# A helical minibinder against a LytTr domain

Binding this site meant covering nonpolar side chains on a helix and neighboring strands while also accommodating the charged lysines and glutamate beside them. The target was a LytTr DNA-binding domain-containing protein from Eubacteriales. All structures and outcomes here were model predictions, and none came from an experiment.

Target sequence: MRIEKRQVEGQPLTVIIEYPEWNESVDSLVRKIGRMDLSFVGKTDEGSVNVSISDIYYIENVERKLFLYTKDEVFRFDGTMADIESRIYETGLVRISRTCIMNTGYLSQIRQIRNSHLEAVMENGEILIVSRKYLPDIKRIFKKEGL

Starting minibinder, 94 residues: NSNYEGLTPDEESQLRREEGQAAEFMRAVRFLAMFAAMADSEREYREVLRKLQELRAAVARALAATTDPELQRTFSSALAELDRMIREVERQLQ

Computed backbone of the complex, before any changes:
Amino acid sequence: MRIEKRQVEGQPLTVIIEYPEWNESVDSLVRKIGRMDLSFVGKTDEGSVNVSISDIYYIENVERKLFLYTKDEVFRFDGTMADIESRIYETGLVRISRTCIMNTGYLSQIRQIRNSHLEAVMENGEILIVSRKYLPDIKRIFKKEGL
Amino acid sequence: NSNYEGLTPDEESQLRREEGQAAEFMRAVRFLAMFAAMADSEREYREVLRKLQELRAAVARALAATTDPELQRTFSSALAELDRMIREVERQLQ
Repeated sequence: MRIEKRQVEGQPLTVIIEYPEWNESVDSLVRKIGRMDLSFVGKTDEGSVNVSISDIYYIENVERKLFLYTKDEVFRFDGTMADIESRIYETGLVRISRTCIMNTGYLSQIRQIRNSHLEAVMENGEILIVSRKYLPDIKRIFKKEGL
Repeated sequence: NSNYEGLTPDEESQLRREEGQAAEFMRAVRFLAMFAAMADSEREYREVLRKLQELRAAVARALAATTDPELQRTFSSALAELDRMIREVERQLQ
């Protein structure tokens, strides 16, 4: 695969895919690039910032407020869990509990602990609780991406 | 940057294919480990076991086909991990 970079002043970020034949590999690449374009407006004490979905480790509802967790920072999202869910299908993000959406791209391990509870271990060492109620959705996403 | 030094173009191309194959195997091992942790029925355990066995066979063939020492270590390590996972899933099916 060849990658060419061109700086064009005033033009929005553009990706051009040239392919000899449409196949599953090309289709997967196009979908992956489309998901990379998704971002959420995150808020800090100093203002608003676009937070790319590719930078988000997980999204959590804490005391009825939504937070976007990245590697180094946490941003507040003014919206609902439903707003997020409507925009994240086929992005690799998946709801894992009533209050948490996880980015499978940063997932290191899923493990079972006592009383059949499941934990997701993220690449940065954070541990998220996985509710078995959401396993069907989680399994569907993993089958589509991994198998 | 000297990983391919001394190789013919055909040899370099083969090594690059084998390296891509190794990356694919490691991704599959990770996904199967996660599926095994989430499995909650005899049917799901049997499905995971079948896929683990298929992957193990593919890794074993790749190990037999490569002459690169680093890939040999990678494939051997993957086989050891797959054998561990197969034993664990088989235990769940008793």

Below, residues numbered above 100 belong to the target and all others to the binder. Each mutant was made from the running best and compared with it.

## The first helix and its connecting loop

The mutant combining F25->Y and M34->A was expected to be a stronger binder and became the running best. Position 25 made no steady target contact in either form. M34 had rested on the target's L107, I110 and F142, and alanine kept I110 and F142. Meanwhile, binder R27 and F31 both reached target E145, R27 through a salt bridge. The smaller side chain may have let the helix settle differently, although neither mutation was tested alone.

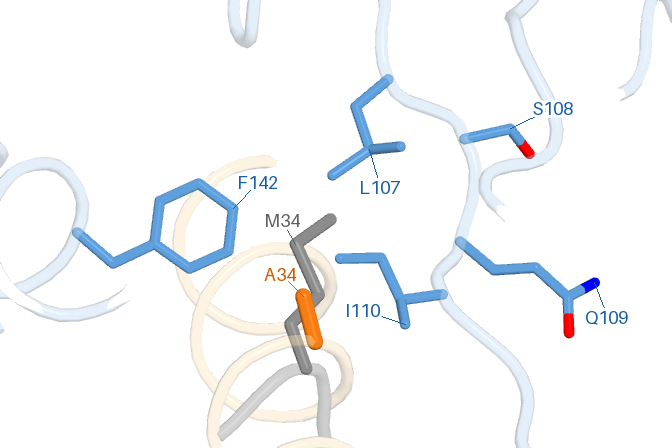
M34->A near target L107, I110 and F142, with the old side chain gray, the new one orange and target residues blue. Each close-up shows one of several predicted models, with close polar atoms joined by dashes; the description keeps to bonds found in a majority of the models.

Together, A34->E and A39->L were expected to hurt badly. A34 had faced the target's I110 and F142, while A39, in the loop, only grazed K139. The mutant had no reliable bound arrangement. Burying a carboxylate against nonpolar groups is costly, which makes E34 a plausible cause, though L39 may have contributed.

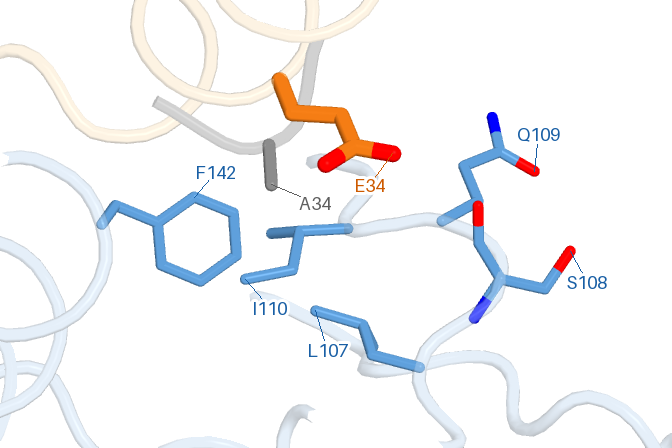
A34->E beside target L107, I110 and F142.

## Around target K139 and F142

With E44->T, the design was expected to be a much weaker binder. E44, on the binder's second helix, had lain against target K139 and formed a salt bridge with it. Threonine is short and neutral, and the complex could no longer be placed with confidence, suggesting that this charge pair mattered.

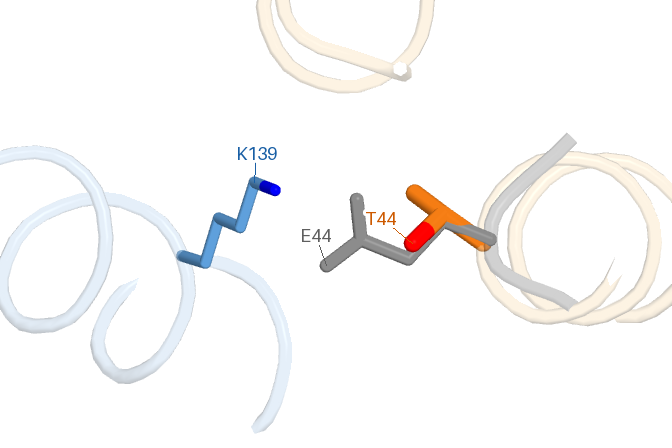
E44->T next to target K139.

The pair F31->T and L32->D was expected to hurt. F31 had leaned on target E145, whereas L32 had no steady partner, and the mutant's position on the target was uncertain. Both mutations made the first helix more polar, and both introduced residues that form helices less readily, so either could have been responsible.

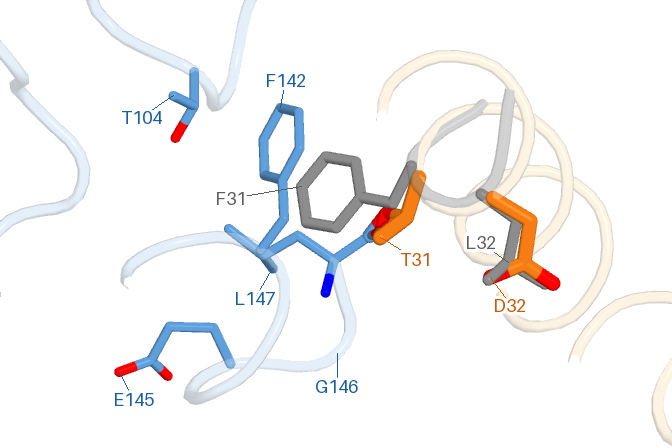
F31->T and L32->D near target F142, E145 and L147.

F35->Y was expected to help, and it was carried forward. Phenylalanine had contacted the target's K139 and F142; tyrosine lay against K139 and K143. A ring can cover the hydrocarbon stems of lysines, and the added hydroxyl may have suited their polar surroundings.

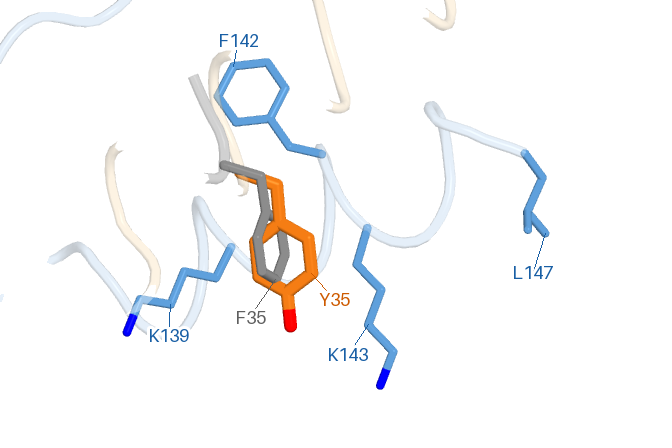
F35->Y among target K139, F142 and K143.

Combining Y35->R with M38->F gave what was expected to be a far weaker binder. Y35 had sat against the two target lysines, and M38 had nestled among L135, I138, K139 and F142, with a backbone hydrogen bond to K139. No convincing complex emerged. Arginine might have been repelled by the lysines, or the rigid ring might have crowded the space that methionine had filled.

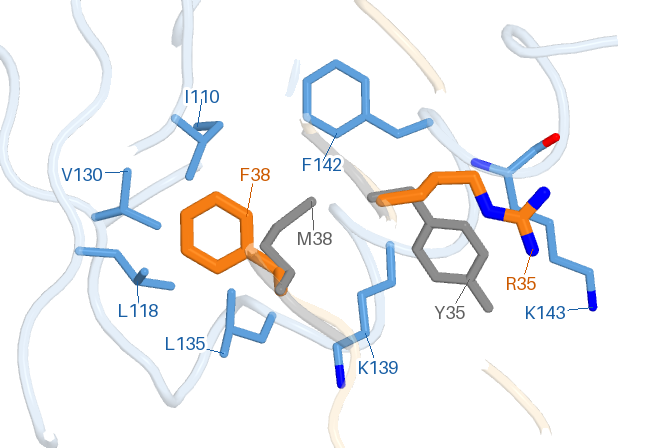
M38->F and Y35->R near target L135, K139, F142 and K143, with the mutant laid onto the earlier design's pose.

## The flanks of the target helix

R27->V was expected to weaken binding. Arginine, on the first helix, had formed a salt bridge with target E145, while valine made no lasting contact. Binder R30 picked up a salt bridge with target E123, but this apparently did not make up the loss.

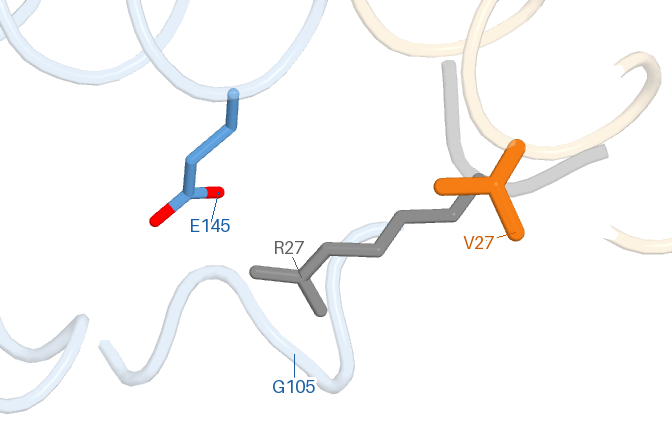
R27->V near target G105 and E145.

On its own, Y35->E was expected to hurt severely. Tyrosine had covered target K139 and K143; with glutamate, no dependable pose was found. An acid might seem a natural partner for lysines, but this position probably needed to cover their nonpolar stems more than to match their charge.

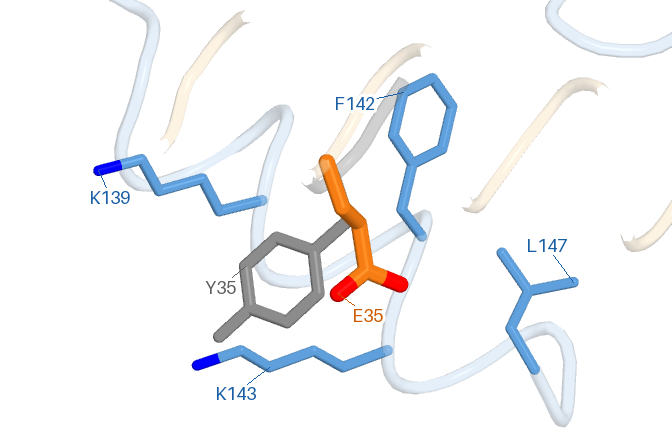
Y35->E beside target K139, F142 and K143.

The mutant pairing Y35->E with A57->E was likewise expected to be a much weaker binder. The ring against K139 and K143 was again removed, and docking was again uncertain. A57, on the second helix, had made no regular target contact. E35 alone had been enough for a large loss, so little could be learned about E57.

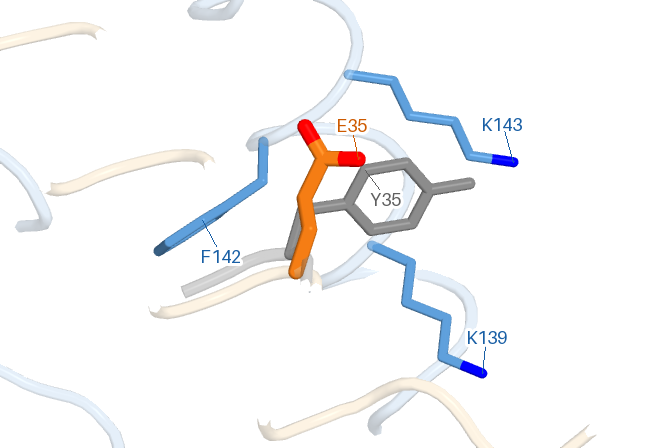
Y35->E in the double mutant, with target K139, F142 and K143.

## Toward the target's strands

Y35->L with A37->V was expected to make a stronger binder, and both mutations entered the running best. Leucine kept the target's K139 and K143 and added F142, so an aromatic ring was evidently not required. Valine extended alanine's contact with I110 to R111. Elsewhere, binder F31 reached target G146, while L32 lost touch with G146 and E47 stopped packing against K143. Broader nonpolar coverage could explain the gain, but the credit could not be divided.

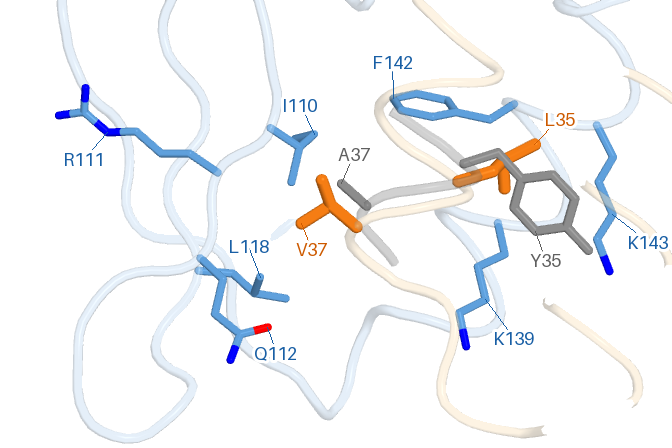
Y35->L and A37->V with target I110, R111, K139, F142 and K143.

N1->S was expected to make little difference and was not kept. Neither residue at the binder's N-terminus held a contact with the target.

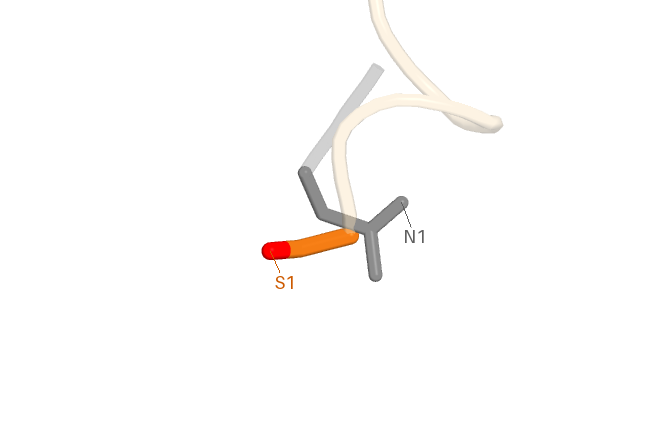
N1->S, with no target residue close enough to be drawn.

A stronger binder was expected from R30->V, which became the running best. Arginine, on the first helix, had hydrogen-bonded to the backbone of target L107 and touched S108. Valine instead packed directly on L107. A compact nonpolar contact may have been worth more than a hydrogen bond from a long, flexible side chain.

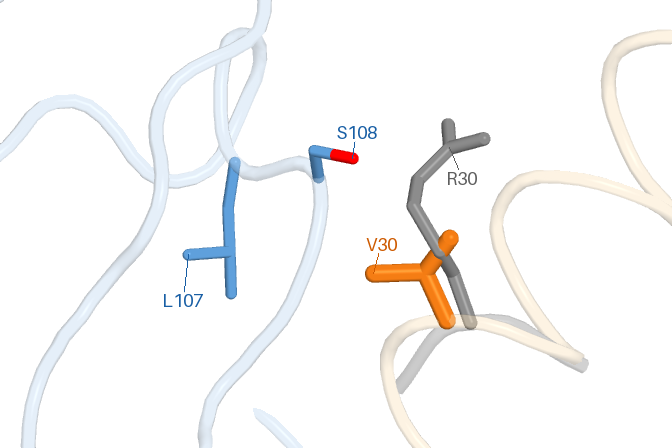
R30->V beside target L107 and S108.

V37->T and D40->E together were expected to leave binding about the same, so the running best stood. Threonine, similar in shape to valine, retained target R111 and also touched I110. In the loop, glutamate preserved aspartate's salt bridge with K139 and added one with R132. The extra contacts brought no clear benefit, perhaps because exposed salt bridges compete with water.

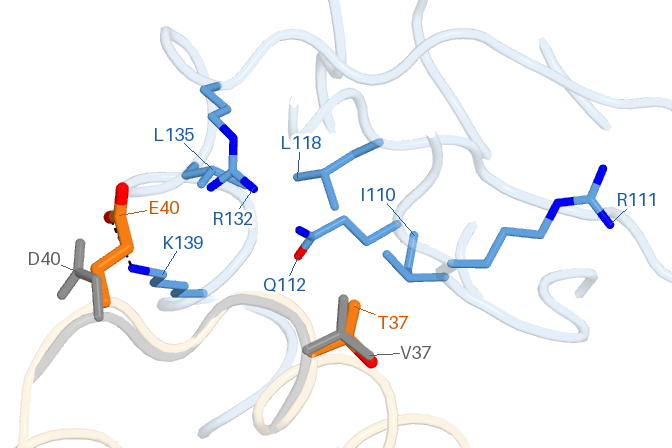
V37->T and D40->E near target I110, R111, R132 and K139.

## Along the target helix and its C-terminal tail

The mutant carrying F31->I and M38->S was expected to be a stronger binder and took over as the running best. Isoleucine kept the target's F142 and E145, gave up T104 and G146, and gained L147. Serine lost I138 and F142 but retained L135, K139 and the backbone hydrogen bond to K139.

Elsewhere, binder R27 regained its salt bridge with E145, V30 reached S108 and V37 reached I110, while A34 lost I110 and E47 lost its salt bridge with K143. Smaller side chains may have allowed the helix to seat better, although neither mutation was isolated.

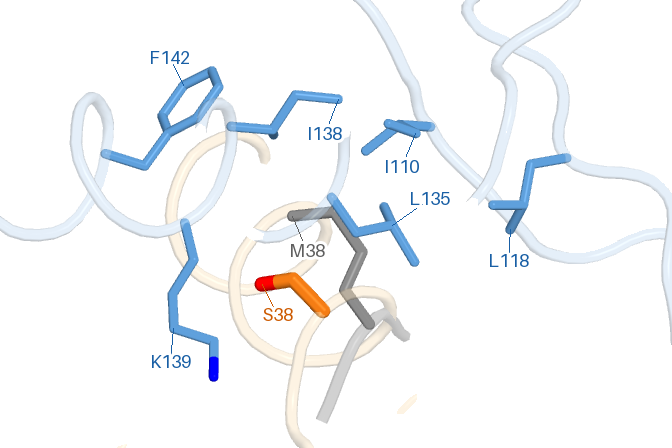
M38->S among target L135, I138, K139 and F142.

I31->H plus A33->F was expected to hurt greatly. I31 had fitted against the target's F142, E145 and L147, whereas A33 had only brushed I110. The mutant could not be positioned reliably. Histidine's polarity may have suited that patch poorly, or the ring at 33 may have collided with the target's strand.

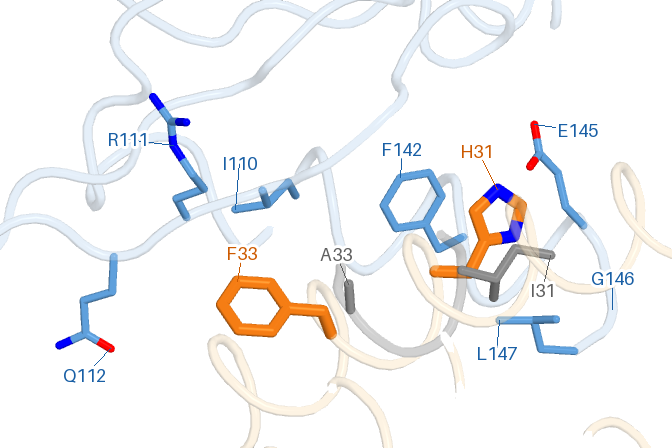
I31->H and A33->F near target I110, F142, E145 and L147.

For R27->Y, a far weaker binder was expected. Arginine had hydrogen-bonded to the backbone of target T104 and paired with E145, and tyrosine left no trustworthy pose. Like valine, it lacked the positive charge, and its bulk may have added to the cost.

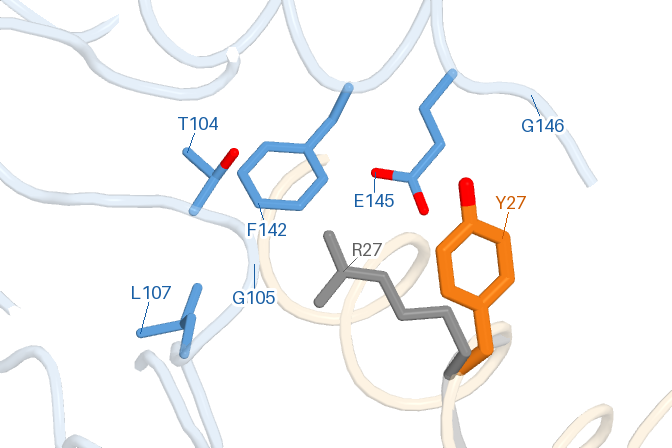
R27->Y near target T104 and E145, with the mutant laid onto the earlier design's pose.

## The whole interface

The best design overall carried F25->Y, R30->V, F31->I, M34->A, F35->L, A37->V and M38->S. It was expected to be a much stronger binder than the start, and its interface was predicted with confidence.

Final sequence: NSNYEGLTPDEESQLRREEGQAAEYMRAVVILAALAVSADSEREYREVLRKLQELRAAVARALAATTDPELQRTFSSALAELDRMIREVERQLQ

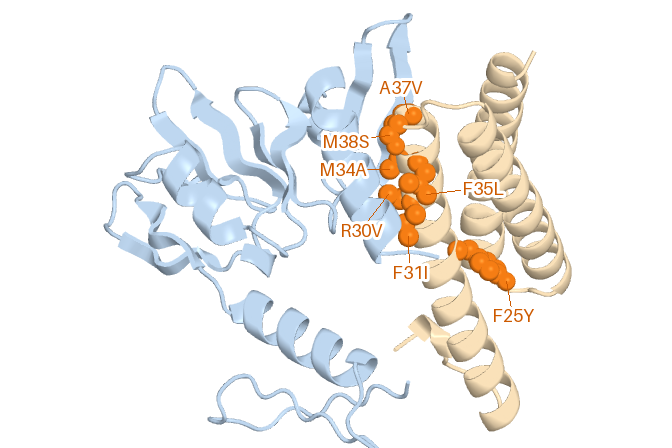
The final complex, with the target pale blue, the binder pale orange and side chains that differ from the start as orange spheres.

The predictions favored compact nonpolar side chains along the binder's first helix: V30 on target L107, I31 and L35 around F142, A34 facing F142, and V37 on I110, R111 and L118. Small S38 sufficed beside L135 and K139. Several of these arrived in pairs, so their individual worth remained uncertain.

Around that core, the predictions favored complementary charges: R27 for target E145, E44 for K139 and K143, and an acid at 40, which was present throughout. They disfavored replacing R27 or E44 with the neutral residues tried, and placing glutamate at 35. Paired mutants also argued, less directly, against charge at 32 or 34, arginine at 35, polar residues at 31, and large rings at 33 or 38.